# Reading a minibinder interface on a bacterial DUF523 protein

The surface in question belongs to a bacterial DUF523 domain-containing protein. It spans a short helix, neighboring strands and several loops, mixing aromatic and aliphatic side chains with a few charged ones. The binder is a helical miniprotein of 63 residues.

Target sequence: MNRGKKIVFLSHCILNANAKVEGLAAYPGAAGELITYLMDQGVGMLQLPCPEVDVLGVQRWGHVKNQLSHPFFIECCEKMLAPVVRQVEMYRNGGYQLIGVVGIDGSPCCGVKKTCASEKWAGDFLDPELTWKKVADLAWVKKPGIFMETFQKMLAGKHADLDFFSLDESDPTASVPRLIAALSQRIHRP

Starting binder: QRRVLTSREFRIESRKLFRKLIRIAKSDDKDEEDKKEAVKELVESFKESRKHHGHHSFFFFFF

Folding the sequences together gives this model.
């Protein structure tokens, strides 16, 4: 029996939508089309931890990158990612192909190509006019989420060449095939 | 003697408000004026639903 020796790291919520902020999941359990494809290609899937669930719980509200970009949360991300970085090193030393890391664009933690940010997303929501100003300040920015940024920094020495991909759950009909095509190019090239 | 939410029900409704605000912000199917009005209506509706005994609740401040 041959092991495929190909591995992908998946953001937690790709394999477990129950960890998403309530009401923001794009699927009830897991990103089935992506997962089925990876299984058919003989690619092993390693699930990343979710710092938002672990630190804030399953009943958390939606946050932006700014709110989570503080020393303690970053330290939590580093601690959660330390064993993952060791896995990257271990599998590469063993001759395994690491296809890459798949994040979730728009996420304050797991975004790769974009994340959400706001300097005003804080405080109470009691005043309609002030609440509108807070909502209007929410923006997509072309930066990774704080967890993925931390992961990339920890990889910068020996593993800077590890590829990062993303799923855009706002349009899965278009995003999933694009992601699969990008992964296929990596999977079918040594 | 209006509808009185339990503490658990209030936390659930507060999370729903927050999620709805994010959905409005990220929506592509509304222009800015429609979003502004939707946000204002949502906040006012939430405030009406949590009025019980005429007191301001600071539960909302725990974001």
């Amino acid at each position: 029996m041959n092991r495929g020796k190909k591995i992908v790291f998946l953001s937690h919520c790709i394999l477990n939508a129950n960890a998403k902020v309530e009401g923001l999941a794009a699927y009830p359990g897991a990103a089935g089309e992506l997962i089925t494809y990876l299984m058919d290609q003989g690619v092993g899937m390693l699930q990343l931890p979710c710092p938002e669930v672990d630190v804030l719980g399953v009943q958390r509200w939606g946050h932006v990158k700014n709110q989570l970009s503080h020393p303690f949360f970053i330290e939590c991300c580093e601690k959660m990612l330390a064993p993952v970085v060791r896995q990257v090193e271990m599998y590469r030393n063993g001759g395994y192909q690491l296809i890459g890391v798949v994040g979730i664009d728009g996420s304050p933690c797991c975004g790769v190509k974009k994340t959400c940010a706001s300097e005003k997303w804080a405080g109470d929501f009691l005043d309609p006019e002030l609440t509108w100003k807070k909502v209007a300040d929410l923006a997509w920015v072309k930066k990774p989420g704080i967890f993925m940024e931390t992961f990339q920094k920890m990889l910068a020495g020996k593993h800077a060449d590890l590829d990062f991909f993303s799923l855009d759950e706002s349009d899965p009909t278009a995003s999933v095939p694009r992601l699969i095509a990008a992964l296929s190019q990596r999977i079918h090239r040594p | 003697q209006r509808r009185v939410l339990t503490s658990r029900e209030f936390r659930i409704e507060s999370r729903k408000l927050f999620r709805k605000l994010i959905r409005i912000a990220k929506s592509d199917d509304k222009d800015e004026e429609d979003k502004k009005e939707a946000v204002k209506e949502l906040v006012e509706s939430f405030k009406e639903s949590r009025k019980h005994h005429g007191h301001h609740s600071f539960f909302f401040f725990f974001f």

All structures and binding outcomes here are computed, not measured. Each variant is compared with the parent, meaning the best design so far, and mutations always refer to the binder.

## 1. K26F/F59R/F63Q

K26 sits in helix 1, F59 in helix 3 and F63 at the tail. The starting design has no reliable docked position, so their contacts are unknown. For K26F/F59R/F63Q, predicted binding is higher, and this becomes the parent.

F26 lies against target L138, A139 and W140, while R59 and Q63 find no lasting partner. An aromatic ring plausibly suits that hydrophobic patch, though the mutations are not tested separately.

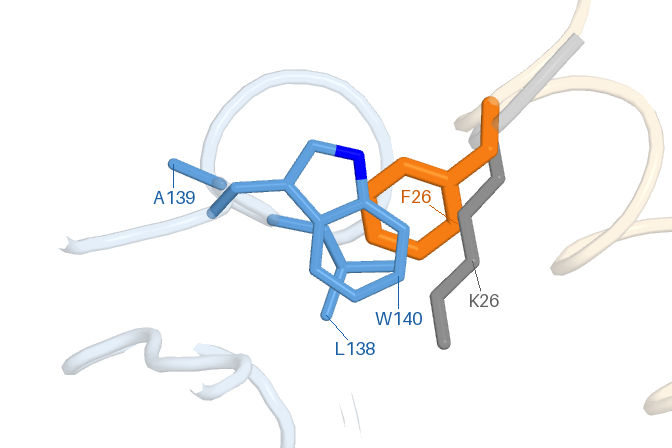
K26F beside target L138, A139 and W140, with the old side chain gray, the new one orange and target residues blue. These views use one predicted model apiece and draw its polar contacts as dashes; some don't hold up in repeat predictions, and the text doesn't count them.

## 2. F18Y/L21N

In helix 1, F18 touches target W61 and F125, and L21 touches target W121, F125, T131 and V135. When F18Y/L21N is applied, contact with the target should weaken sharply.

The binder no longer docks convincingly. Both mutations bring polar groups to a greasy surface, where shedding water is probably costly.

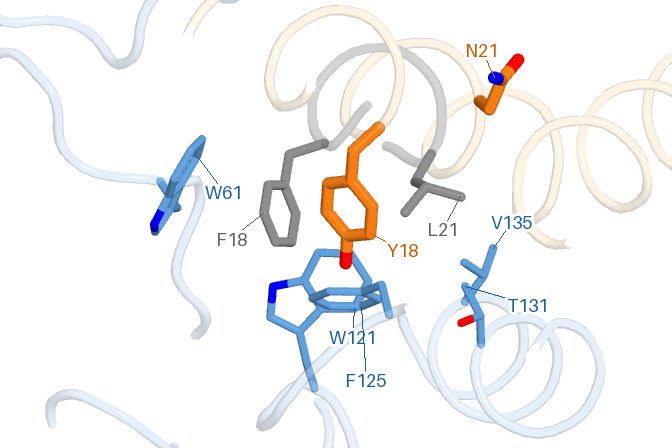
F18Y/L21N overlaid on the parent's pose, with target W61, W121, F125, T131 and V135.

## 3. L21D/V39L

L21 shares target T131 and V135 with V39 of helix 2, which also meets target W132. The expected effect on affinity is strongly detrimental.

Again, no dependable pose emerges. Burying aspartate's charge is a likely problem, and the longer leucine may also fit poorly.

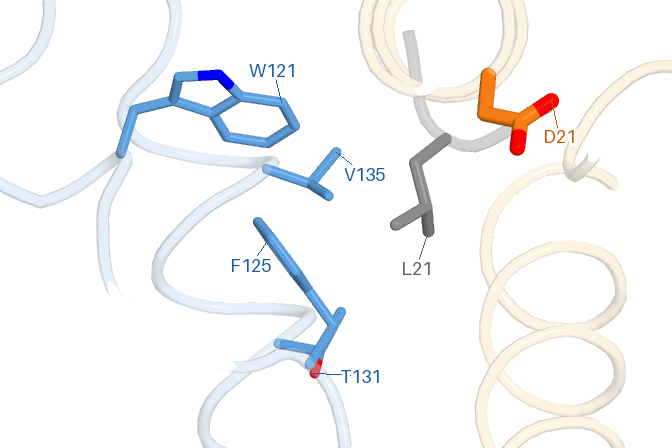
L21D overlaid on the parent's pose, with target W121, F125, T131 and V135.

## 4. R15S/I22Q/A25P

Along helix 1, R15 forms a salt bridge with target E22, hydrogen-bonds to Q59 and leans on W61. Binder I22 touches target W121, and A25 touches target L138. For this variant, predicted binding is lower.

Binder S15 and Q22 only graze the target, while P25 reaches target V135 and L138. Losing the salt bridge may matter, as may proline's tendency to disrupt helices.

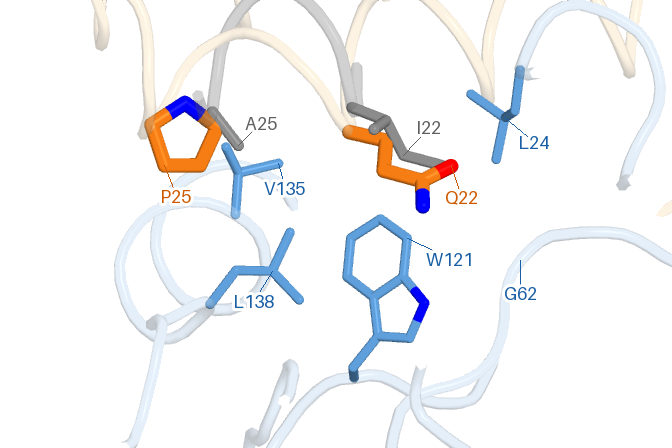
I22Q and A25P with target L24, G62, W121, V135 and L138.

## 5. I12R/F18V

I12, in helix 1, has no stable contact, while F18 rests on target W61 and F125. With I12R/F18V, binding should strengthen greatly, making this the parent.

V18 keeps those partners and R12 stays unengaged. Elsewhere, binder R23 gains a hydrogen bond to the backbone of target G23. The smaller valine may let the helix settle closer, but the contacts do not explain so large a gain.

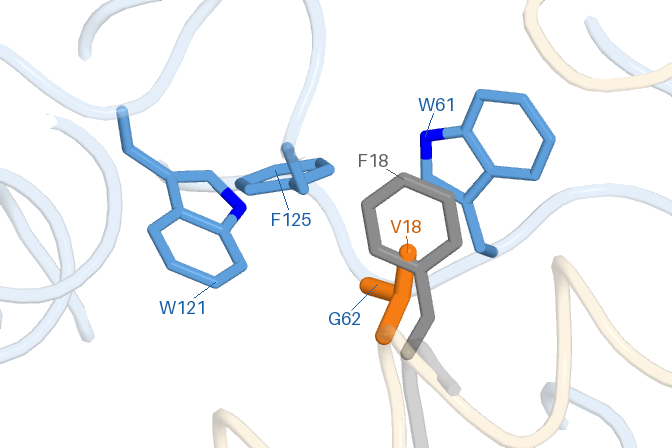
F18V with target W61, G62, W121 and F125.

## 6. R15I/S57E

R15 pairs with target E22 and touches Q59, whereas S57 in helix 3 has no regular partner. The predicted effect on affinity is detrimental.

I15 contacts target Q59 and W61, and E57 remains unengaged. The added hydrophobic contact apparently cannot replace what arginine supplies.

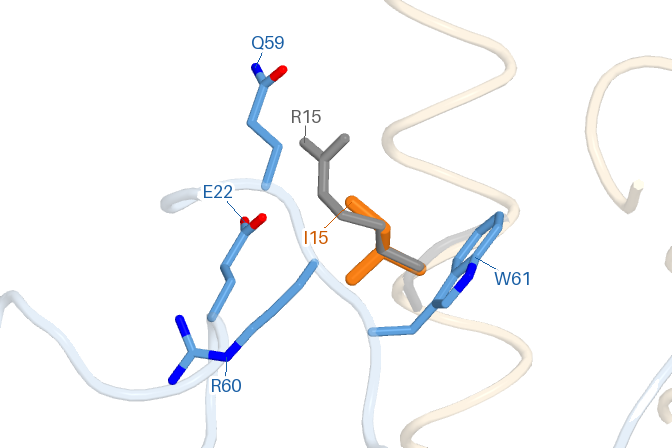
R15I with target E22, Q59, R60 and W61.

## 7. K16L/L21M/I22M

In helix 1, K16 makes no lasting contact, L21 meets target F125, T131 and V135, and I22 meets target G62 and W121. For this trio, modelled binding is lower.

Both methionines retain those partners, M22 adds target L138, and L16 reaches target E22. The contacts offer no clear explanation, although flexible methionines may cost more to hold in place.

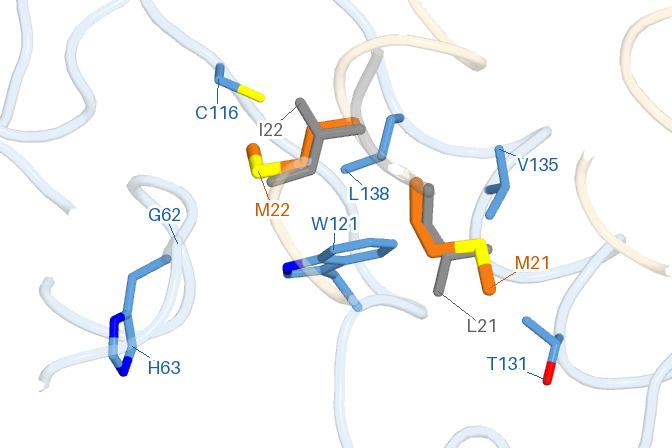
L21M and I22M with target G62, H63, C116, W121, T131, V135 and L138.

## 8. R15H/V43W

R15 holds the salt bridge to target E22, and V43 in helix 2 sits on target L126, P128 and T131. When R15H/V43W is applied, the interaction should weaken substantially.

H15 hydrogen-bonds to the backbone of target Q59 but loses the bridge. W43 spreads further and bonds to the backbone of target F125, while binder V18, F26 and E44 lose contacts. The bulky ring may be displacing the binder.

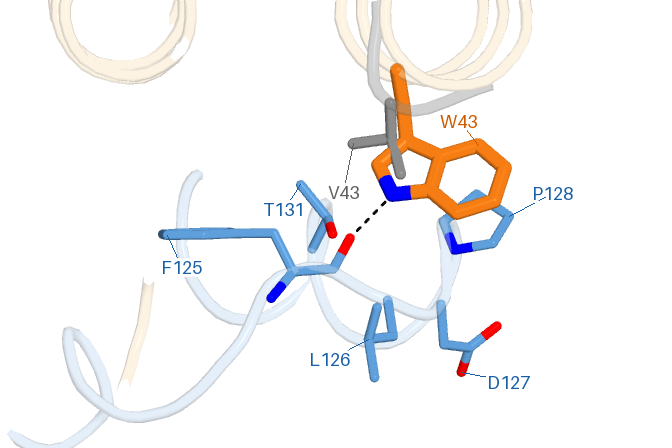
V43W with target F125, L126, D127, P128 and T131.

## 9. R15K/A25L/E44L

R15 engages target E22 and Q59, A25 touches target L138, and E44 in helix 2 touches target P128. The computed effect on affinity is severely detrimental.

The model finds no convincing pose. Lysine preserves the charge but lacks arginine's reach and hydrogen-bonding geometry, and L25 may crowd the interface. The cause cannot be isolated.

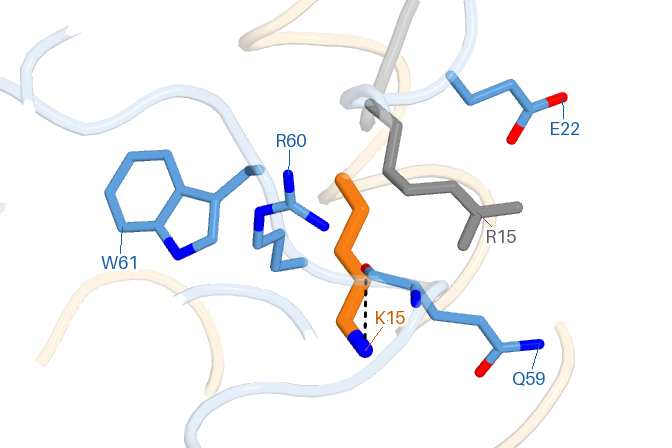
R15K with target E22, Q59, R60 and W61.

## 10. L21H/K36L/V39T

L21 and V39 flank target T131 and V135, and K36 in helix 2 lies against target W132. For these mutations, predicted binding is far lower.

Docking becomes unreliable. Histidine and threonine both add polarity to the hydrophobic center, a likely liability.

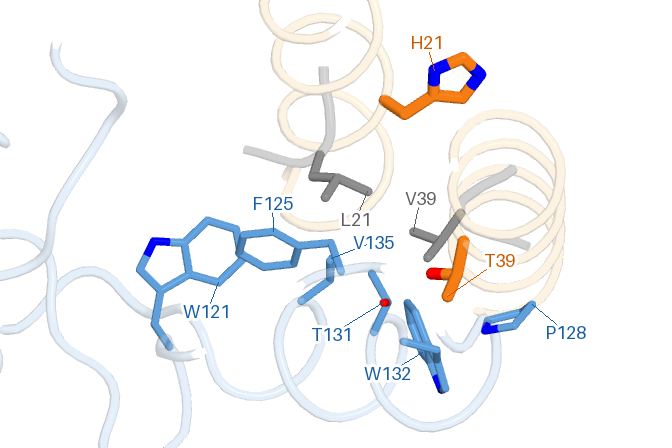
L21H and V39T overlaid on the parent's pose, with target W121, F125, P128, T131, W132 and V135.

## 11. R19T/D31G

R19 in helix 1 hydrogen-bonds to the backbone of target E22 and touches G23. D31, in a binder loop, has no stable contact. With R19T/D31G, binding should strengthen, and the variant becomes the parent.

T19 keeps these interactions and adds target L24, while binder R12 now forms a salt bridge with target E22. Threonine may fit this loop more snugly, or G31, still unengaged, may ease the turn between helices.

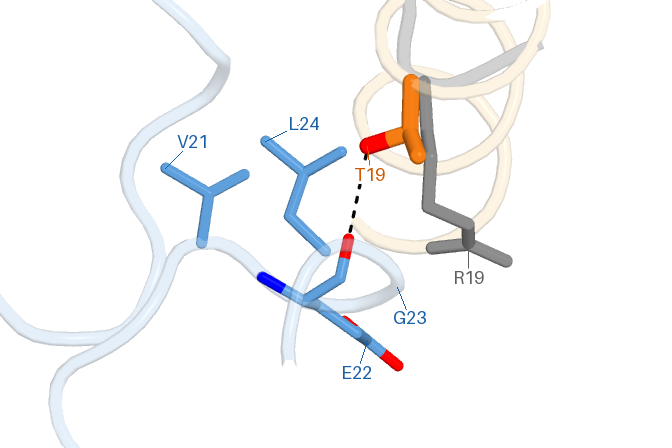
R19T with target V21, E22, G23 and L24.

## 12. A25F/K47W

A25 touches target L138, and K47 in helix 2 just brushes target L126 and P128. The expected effect on affinity is detrimental.

W47 meets target L126 and bonds to the backbone of F125. F25 covers target L138, A139 and W140, but binder F26 loses L138 and A139, and R12 loses its salt bridge. The neighboring phenylalanines seem to compete for one patch.

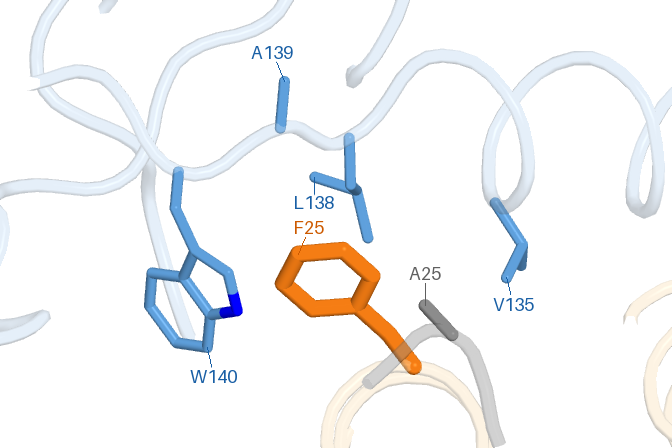
A25F with target V135, L138, A139 and W140.

## 13. I22L/E44Q

I22 rests on target G62 and W121, and E44 on target P128. For I22L/E44Q, predicted binding is about steady, so the parent stays.

L22 keeps its partners and adds target L138, while Q44 only skims P128. Both conservative changes appear tolerated.

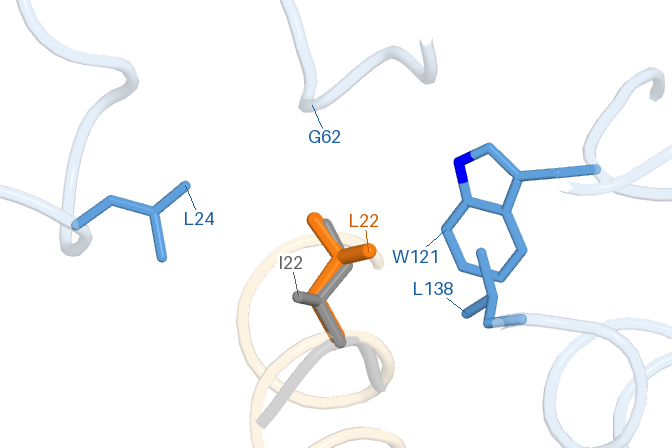
I22L with target L24, G62, W121 and L138.

## 14. I22K/E44D/F58Y

Alongside I22 at target G62 and W121 and E44 at target P128, F58 in helix 3 touches target L126. When all three change, binding should persist roughly unchanged, and the parent is retained.

K22 keeps the packing, probably through its hydrocarbon stem, and hydrogen-bonds to the backbone of target H63. D44 scarcely reaches P128 and Y58 disengages, suggesting that those contacts are secondary.

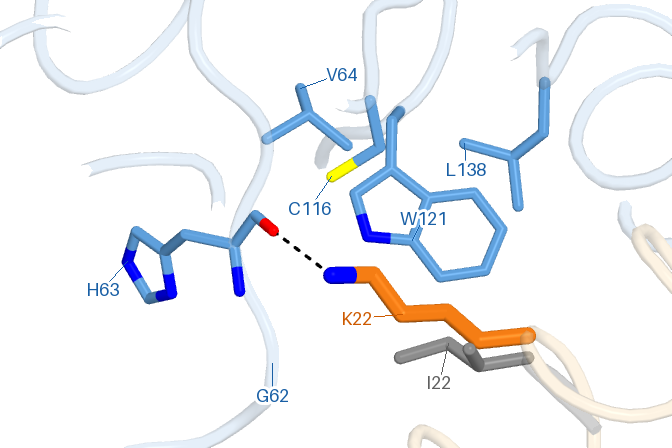
I22K with target G62, H63, V64, C116, W121 and L138.

## 15. L21F/R59L

L21 sits on target F125, T131 and V135, and binder R59 now touches target L126. The modelled effect on affinity is strongly detrimental.

F21 adds target W121, but L59 disengages. Binder R12 loses its salt bridge, and R15 its hydrogen bond to target Q59. The larger ring may shift helix 1, though R59L could also contribute.

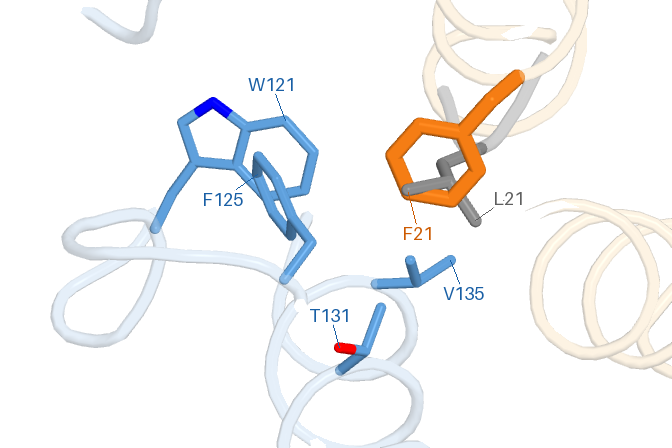
L21F with target W121, F125, T131 and V135.

## 16. I22E/V39I/K40A

I22 contacts target G62 and W121, and V39 contacts target T131, W132 and V135. K40 in helix 2 lies over target P128 and forms a salt bridge with E129. For this combination, predicted binding is much lower.

I39 keeps its partners, binder E22 retains only W121, and A40 loses the bridge. Variant 14 also lacks that bridge at little predicted cost, so the lost packing, the new negative charge or the larger I39 may matter more.

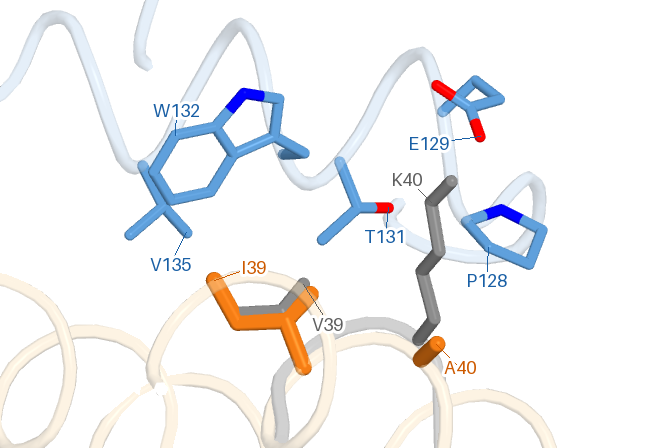
V39I and K40A with target P128, E129, T131, W132 and V135.

## 17. V39T/V43Y

V39 and V43 together cover target L126, P128, T131, W132 and V135. With V39T/V43Y, binding should weaken markedly.

T39 retains only target W132 and Y43 only P128, which binder K40 and E44 no longer touch. Added polarity and bulk probably unseat helix 2.

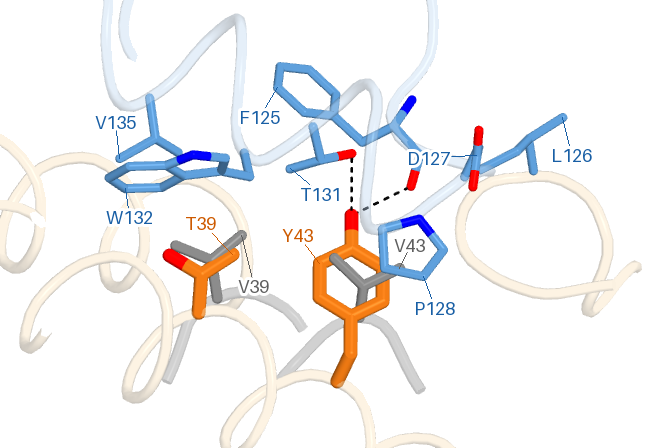
V43Y and V39T with target F125, L126, D127, P128, T131, W132 and V135.

## What this target wants

The best design is variant 11, carrying I12R/F18V/R19T/K26F/D31G/F59R/F63Q. It has a confidently modelled interface and is predicted to bind far better than the start.

Final binder: QRRVLTSREFRRESRKLVTKLIRIAFSDDKGEEDKKEAVKELVESFKESRKHHGHHSFRFFFQ

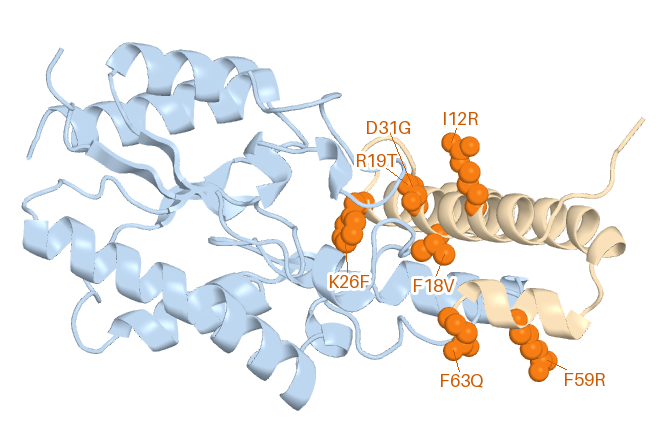
The final complex, with the target pale blue, the binder pale orange and side chains that differ from the start as orange spheres.

The predictions favor a center of modestly sized hydrophobic side chains. Binder V18 meets target W61, W121 and F125, while L21, V39 and V43 cover target F125, L126, P128, T131, W132 and V135. Beside them, a small A25 leaves room for aromatic F26 on target L138, A139 and W140.

At the rim, they favor arginines at binder positions 12 and 15 facing target E22, with T19 and R23 bonding to that loop's backbone. Binder K40 pairs with target E129, and F62 touches target D124, F125 and L126. Binder position 22 appears to accept isoleucine, leucine or lysine, and position 44 several polar residues.

The predictions discourage replacing R15, adding polarity or bulk at binder positions 21 and 39, and enlarging 25 or 43. These lessons are inferences from mutations made in combination, but they share a theme: extra contacts at one position often come with a poorer predicted fit overall.